Engineer: The target is a DUF4249 family protein from Ignavibacteria.

Target sequence: MKKFLEILLITTMLLFFSLSCREEVIEPNIFVENVNDPVQLNERNSYTFLLNANSFSMDLTVFPFINSSRSRISVTLIDYQAGYAKLTIQDYDNRERYTYFAAEDISLYTDIIDGYIPESVIIRTEDFSGKIKIELRKSL

Starting nanobody, numbered sequentially: QVQLQESGGGLVQAGGSLRLSCVASGRTIGEVVMVWFRQAPGKERKFVAAIFRHPTTYAESVKGRFTISRDNAKNTVHLQMNSLKPEDTAVYYCHSFKNSTPDEYWGKGTQVTVSS

Co-folded model of the target and the binder:
């Protein structure tokens, strides 16, 4: 009876470690299955853009709901093949404050945006093939 | 002030070659993205080629025919265009920007005309 409980506990702990390892290796569900059909989640203090692109050109202007002059931008790009994605951020004075060009695999790019509230984000692609995630979130 | 000046355009027969140059002043090109765009009459400006830190990238329509390169000593970006087709006829623009900054600039363009 004690040996059976010990084996069960060890097996349970091994299963828990497997789940932990899977979570650590987990590729976020940052990509959509639909080709050339971007998905946006525009929430309070959190904007997410997702695109699975195949030779796709677009120009999208977004108005996130960030109520802070300090935020974090993140970009992930996998399966890059061609073209580019470019984002531009404007403040409430119609000044361009930030530009990011993506044309290679990017495991994770992050940066702090400080000193202005993001009013608009312009996301442009040109003949772009790849899977991209862009996040803009309030930073603490 | 940053300025971009394109040169090397002209008239060429189909199958020929041209080499475009974009000279930058007021900005060191080694740390910025350099892009070639083209605009045919009555059409939108379209991506041709880009050079960034490591990789070069090309529009599908020019892959294998065009080569972008950078000469940091002369602060110049080149576009070598081979096997030219009439569809390559356009004004070619040099474009420059630096990631994580608002700094972006356009040249005035150079005309490329490919006759059949």
């Amino acid at each position: 009876m004690k040996k059976f409980l010990e084996i069960l506990l060890i097996t349970t702990m091994l299963l828990f470690f497997s789940l932990s390892c899977r979570e650590e290796v987990i590729e976020p569900n940052i990509f959509v299955e639909n080709v050339n059909d971007p998905v946006q989640l525009n929430e309070r203090n959190s904007y997410t853009f997702l695109l699975n692109a195949n030779s796709f050109s677009m120009d999208l202007t977004v108005f996130p709901f960030i109520n802070s002059s300090r935020s974090r931008i993140s970009v992930t790009l996998i399966d890059y093949q061609a073209g580019y994605a470019k984002l531009t951020i404007q403040d409430y004075d119609n000044r361009e404050r930030y530009t990011y060009f993506a044309a290679e695999d990017i495991s994770l790019y992050t940066d702090i945006i400080d000193g202005y509230i993001p009013e608009s984000v312009i996301i442009r692609t040109e003949d772009f093939s790849g899977k991209i995630k862009i996040e803009l979130r309030k930073s603490l | 002030q940053v300025q971009l000046q394109e040169s090397g355009g002209g008239l060429v027969q189909a199958g020929g070659s041209l080499r475009l140059s974009c000279v930058a002043s007021g900005r060191t090109i080694g740390e910025v993205v350099m892009v070639w765009f083209r605009q045919a009459p009555g059409k939108e400006r379209k991506f041709v080629a880009a050079i960034f830190r490591h990789p070069t990238t090309y529009a599908e329509s020019v892959k294998g025919r065009f080569t972008i390169s950078r000469d940091n000593a002369k602060n110049t970006v080149h576009l070598q265009m081979n096997s030219l087709k009439p569809e390559d006829t356009a004004v070619y623009y040099c474009h420059s920007f630096k990631n994580s900054t608002p700094d972006e600039y356009w040249g005035k363009g150079t005309q490329v005309t490919v006759s059949s």

Analyst: The structures and binding effects are computed rather than measured, so they may be mistaken.

Engineer: What does N99R do in the binder's CDR3?

Analyst: Predicted binding is reduced. N99 lies against target Y100 and F101 and hydrogen-bonds to the F101 backbone. The variant has no reliable pose, but arginine may be too long to preserve that bond.

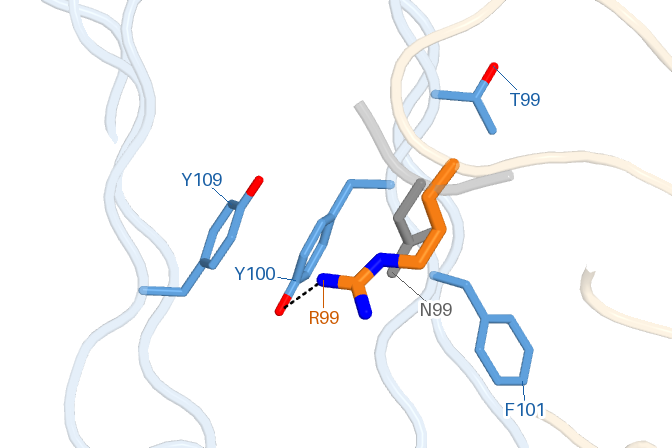
N99R near target Y100 and F101, with the old side chain gray, the new one orange and target residues blue. In every panel, a dashed line is a polar contact in that particular model; the text counts only contacts that most of the models share.

Engineer: What about T57Y/F97Y, in CDR2 and CDR3?

Analyst: It underperforms in silico. T57 hydrogen-bonds to target Y80, and F97 rests on target K86, T99 and F101. Either tyrosine could crowd its site, though neither can be placed with confidence.

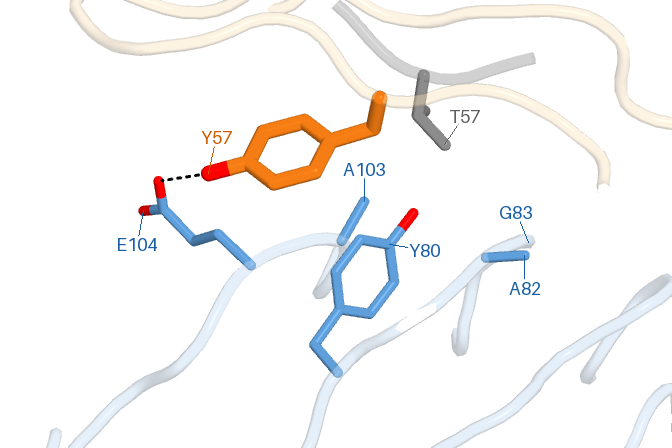
T57Y beside target Y80, G83 and A103.

Engineer: And T57V/D103G, in the same loops?

Analyst: Predicted binding is improved, making this the baseline. V57 trades the hydrogen bond to target Y80 for packing against G83. D103 has no steady partner, while G103 grazes target E96. Binder F52 gains contact with target F101, and binder T101 loses its backbone pairing with target T99. Nonpolar packing or removing a charge near E96 might help, but the effects are not separated.

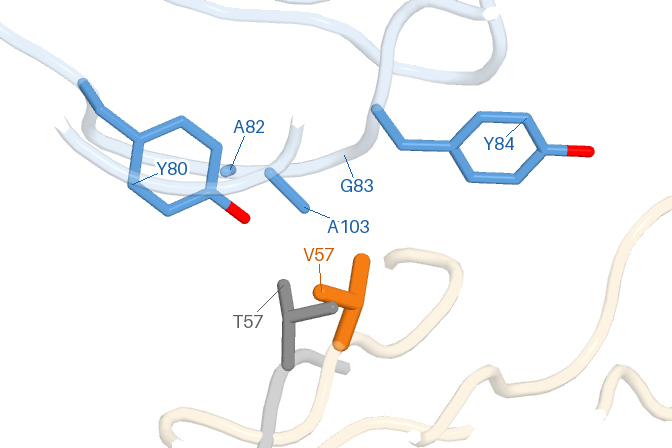
T57V beside target Y80, G83 and Y84.

Engineer: How does F52L fare in CDR2?

Analyst: It is expected to be a weaker binder. F52 leans on target F101, whereas leucine finds no lasting contact. The larger aromatic ring probably supplies the necessary reach.

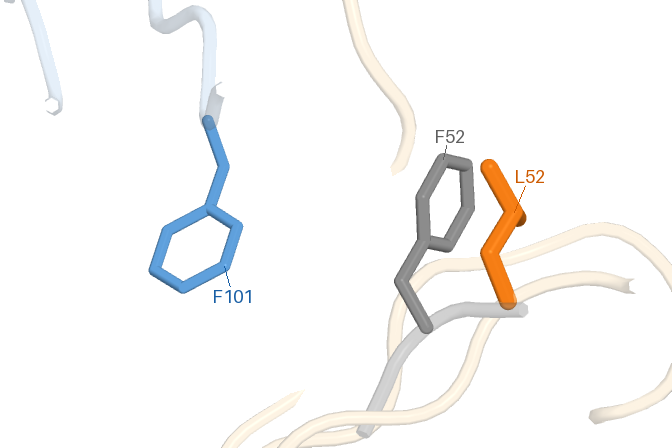
F52L beside target F101.

Engineer: What happens with V57N/P102D, in CDR2 and CDR3?

Analyst: Predicted binding is greatly reduced. V57 sits against target G83 and P102 against target R97, and the variant has no dependable pose. Putting polar groups at these packing positions may be costly, even with an arginine near the aspartate.

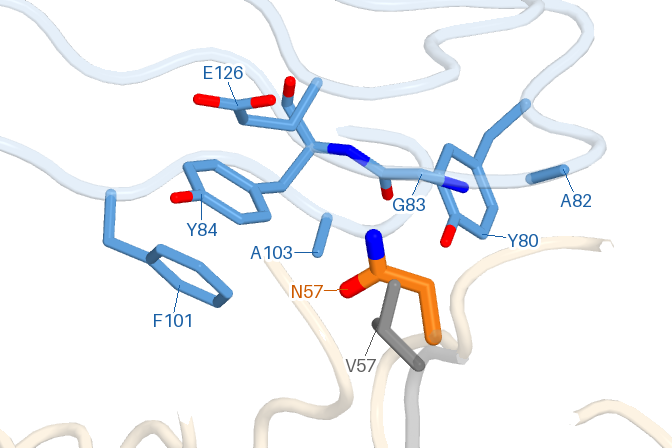
V57N laid onto the earlier design's pose, near target Y80, G83 and Y84.

Engineer: And A59Y/N99L, also in CDR2 and CDR3?

Analyst: This pair underperforms badly in silico. A59 only brushes target D127, while N99 bonds to the target F101 backbone, which leucine's side chain cannot do. The new contacts are uncertain, and tyrosine's bulk could also contribute.

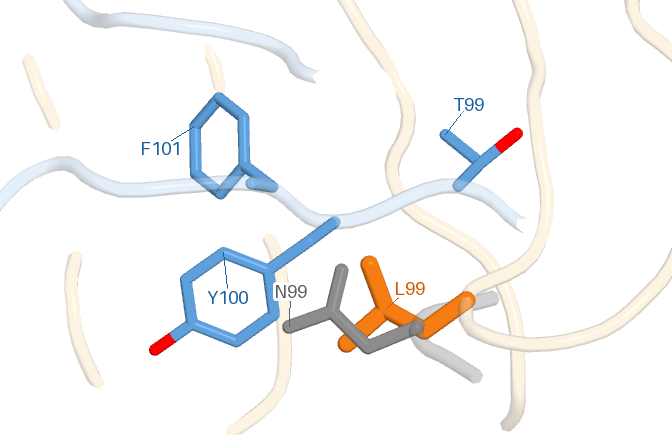
N99L near target T99, Y100 and F101.

Engineer: What about P55R in CDR2 with S100H in CDR3?

Analyst: P55R/S100H outperforms the baseline in silico and replaces it. P55 only skims target A103 and E104. Arginine packs against both, hydrogen-bonds to the A103 backbone and forms a salt bridge with that glutamate. H100 keeps serine's bonds to target Y98, Y109, D111 and the T99 backbone, while its packing shifts from Y98 to Y100 and Y109. Both substitutions plausibly help, through charge pairing and ring contact.

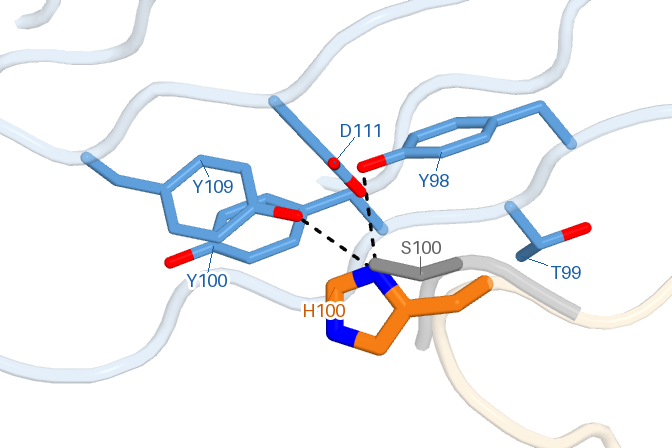
S100H among target Y98, Y100, Y109 and D111.

Engineer: What does F97S/G103D do within CDR3?

Analyst: Predicted binding is sharply reduced. Serine removes the ring that covers target K86, T99 and F101, and aspartate returns a negative charge near target E96. Either could hurt, and there is no trustworthy pose to distinguish them.

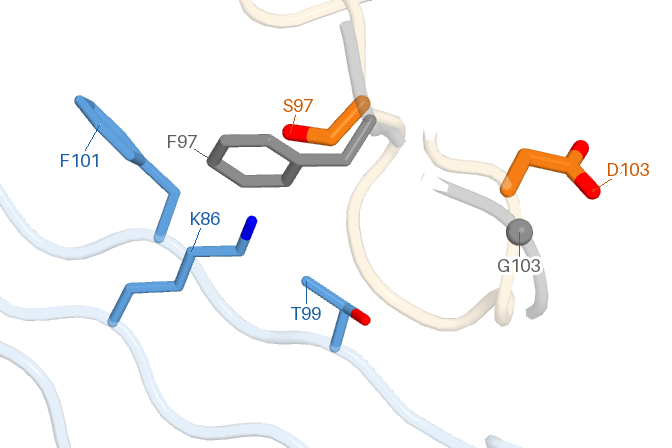
F97S/G103D with target K86, T99 and F101.

Engineer: And V35E/P102T, in CDR1 and CDR3?

Analyst: A much weaker binder is expected. V35 lightly touches target Y84, and P102 meets target R97. The new arrangement is unresolved, but glutamate might bury an unpaired charge, and threonine might reshape the loop.

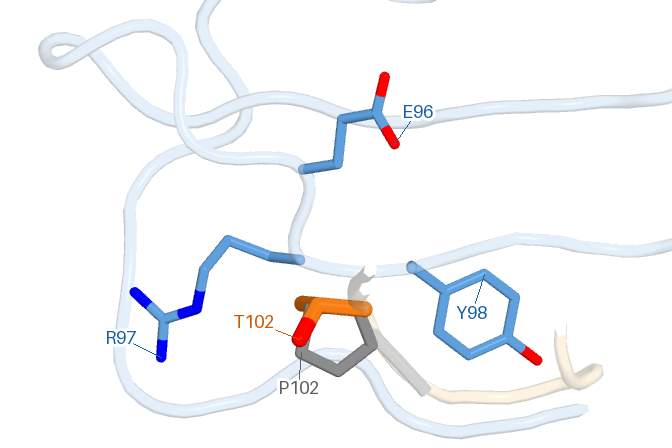
P102T near target E96, R97 and Y98.

Engineer: How about R55P/P102S, in CDR2 and CDR3?

Analyst: Predicted binding is reduced. Restoring P55 gives up the salt bridge to target E104 and the bond to the A103 backbone, a likely cost. S102 preserves proline's contact with target R97. Binder T101 regains backbone pairing with target T99, while binder H100 loses its bond to target D111.

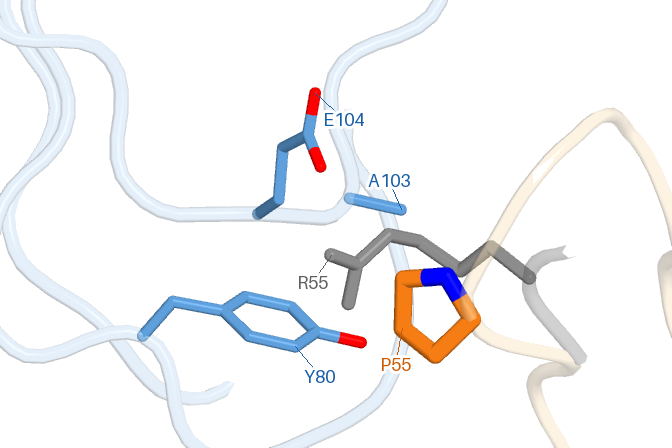
R55P beside target Y80, A103 and E104.

Engineer: What comes of V57H/P102L, in those same loops?

Analyst: It underperforms by a wide margin in silico. Larger side chains replace the compact ones against target G83 and R97. Crowding is possible, but the variant cannot be positioned reliably.

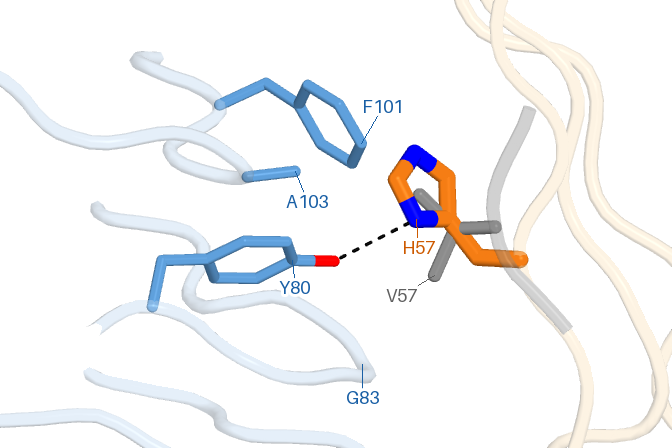
V57H near target Y80, G83, F101 and A103.

Engineer: And H95D, in CDR3?

Analyst: Predicted binding is essentially unchanged, so the baseline keeps H95. Histidine hydrogen-bonds to target K86, whereas aspartate finds no steady partner despite its complementary charge. Binder E104 gains a salt bridge to target R124 and loses its bond to T88 and packing on E96, so the changes may offset each other.

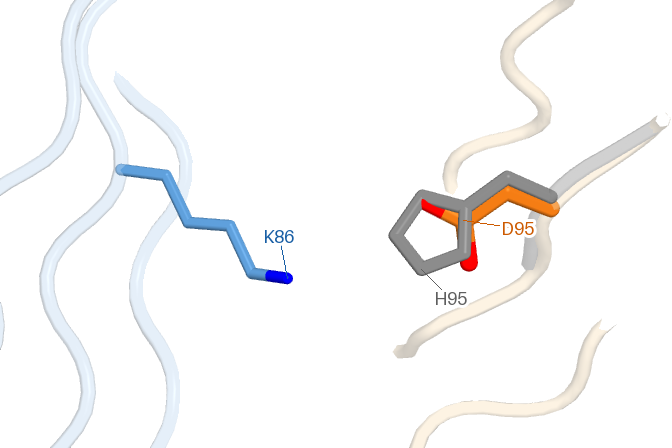
H95D beside target K86.

Engineer: What does F97L do in that loop?

Analyst: It is expected to bind more weakly. Leucine retains phenylalanine's contacts with target K86 and T99 but misses F101, and some packing elsewhere is lost. Being hydrophobic seems insufficient here without the ring's broad surface.

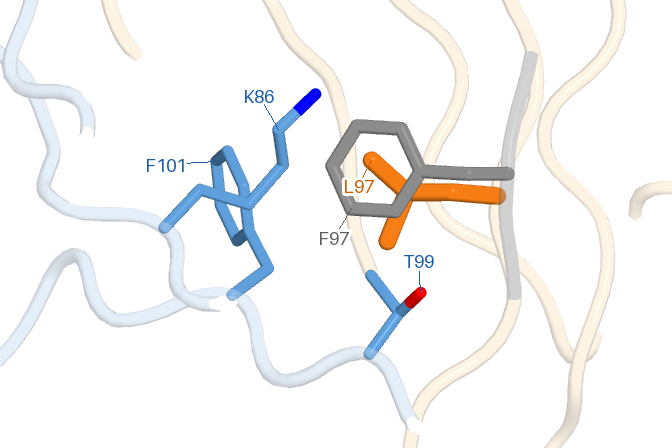
F97L with target K86, T99 and F101.

Engineer: How does F52L/R55S fare in CDR2?

Analyst: Predicted binding is greatly reduced. No clear pose emerges, but the pair removes both a ring against target F101 and the charge paired with target E104. F52L alone costs less on an earlier baseline, suggesting that losing arginine adds to the harm.

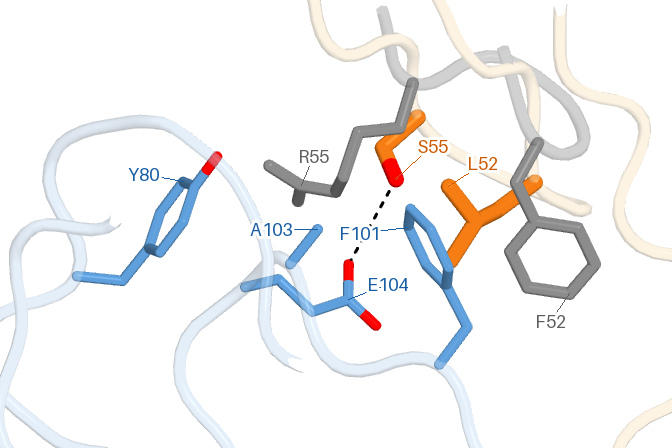
F52L/R55S near target F101, A103 and E104.

Engineer: What about V33F/E104R, in the binder's CDR1 and CDR3?

Analyst: It is expected to be a far weaker binder. V33 already touches target F101, so phenylalanine may not fit. Binder E104 forms a salt bridge with target K86 and a hydrogen bond with T88, and arginine could repel that lysine. Without a reliable pose, both explanations are tentative.

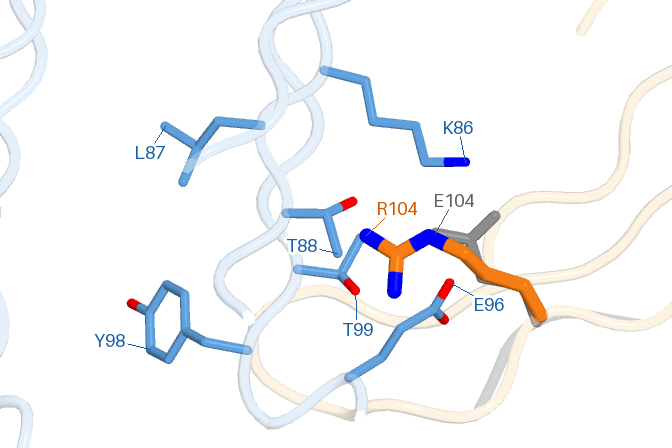
Binder E104R laid onto the earlier design's pose, near target K86, T88 and E96.

Engineer: And V57H by itself, in CDR2?

Analyst: It underperforms in silico. In place of valine's contact with target G83, histidine hydrogen-bonds to Y80 and packs against Y80, F101 and A103. However, binder R55 loses its bond and packing with target A103, so histidine may gain contacts at its neighbor's expense.

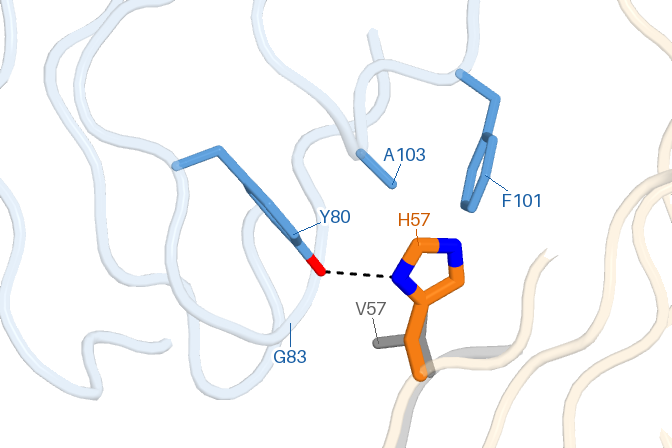
V57H near target Y80, G83, F101 and A103.

Engineer: What happens with P102G, in CDR3?

Analyst: Predicted binding is improved, and the substitution is kept. Proline rests against target R97, whereas glycine forms a backbone-to-backbone hydrogen bond with it. Binder T101 also regains backbone pairing with target T99. Glycine's flexibility and free backbone NH probably let the loop align with the target strand, outweighing the bonds lost from binder H95 to target K86 and binder H100 to target D111.

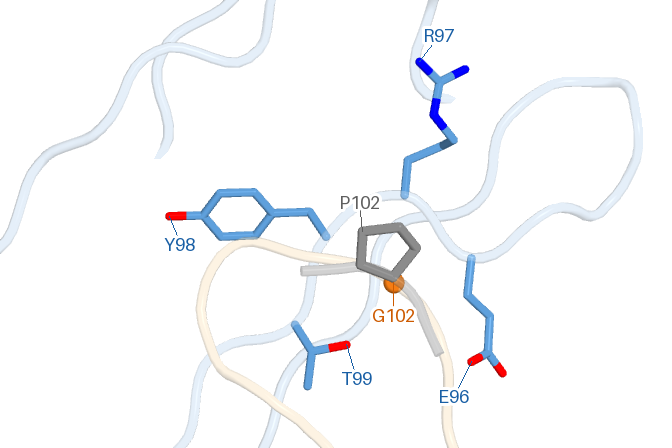
P102G alongside target E96, R97, Y98 and T99.

Engineer: Which design is best overall?

Analyst: The one carrying P55R/T57V/S100H/P102G/D103G. It is expected to be a much stronger binder than the starting nanobody, and its interface is confidently modelled.

Final sequence: QVQLQESGGGLVQAGGSLRLSCVASGRTIGEVVMVWFRQAPGKERKFVAAIFRHRTVYAESVKGRFTISRDNAKNTVHLQMNSLKPEDTAVYYCHSFKNHTGGEYWGKGTQVTVSS

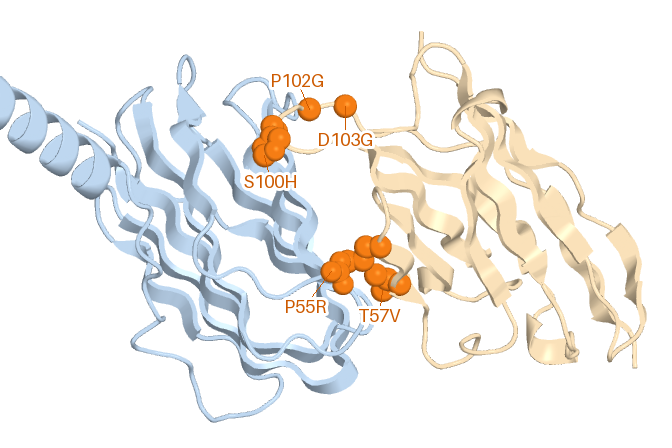
The final complex, with the target pale blue, the binder pale orange and side chains that differ from the start as orange spheres.

Engineer: What does this target want from a binder?

Analyst: The predictions favor nonpolar packing around target F101, from binder V33, A50, F52 and F97, with phenylalanine preferred over leucine at 52 and 97. They also favor CDR3 pairing its backbone with the target strand at R97 and T99, helped by glycine at binder 102. Alongside, binder N99 supplies a short hydrogen-bonding side chain, and H100 a polar ring among the target's tyrosines.

The favored design pairs binder R55 with target E104 and binder E104 with target K86, and keeps a compact valine at 57. The predictions argue against bulk at 57, shrinking either phenylalanine, or putting arginine at 99. Variants that remove either salt bridge also underperform, although each carries a second substitution.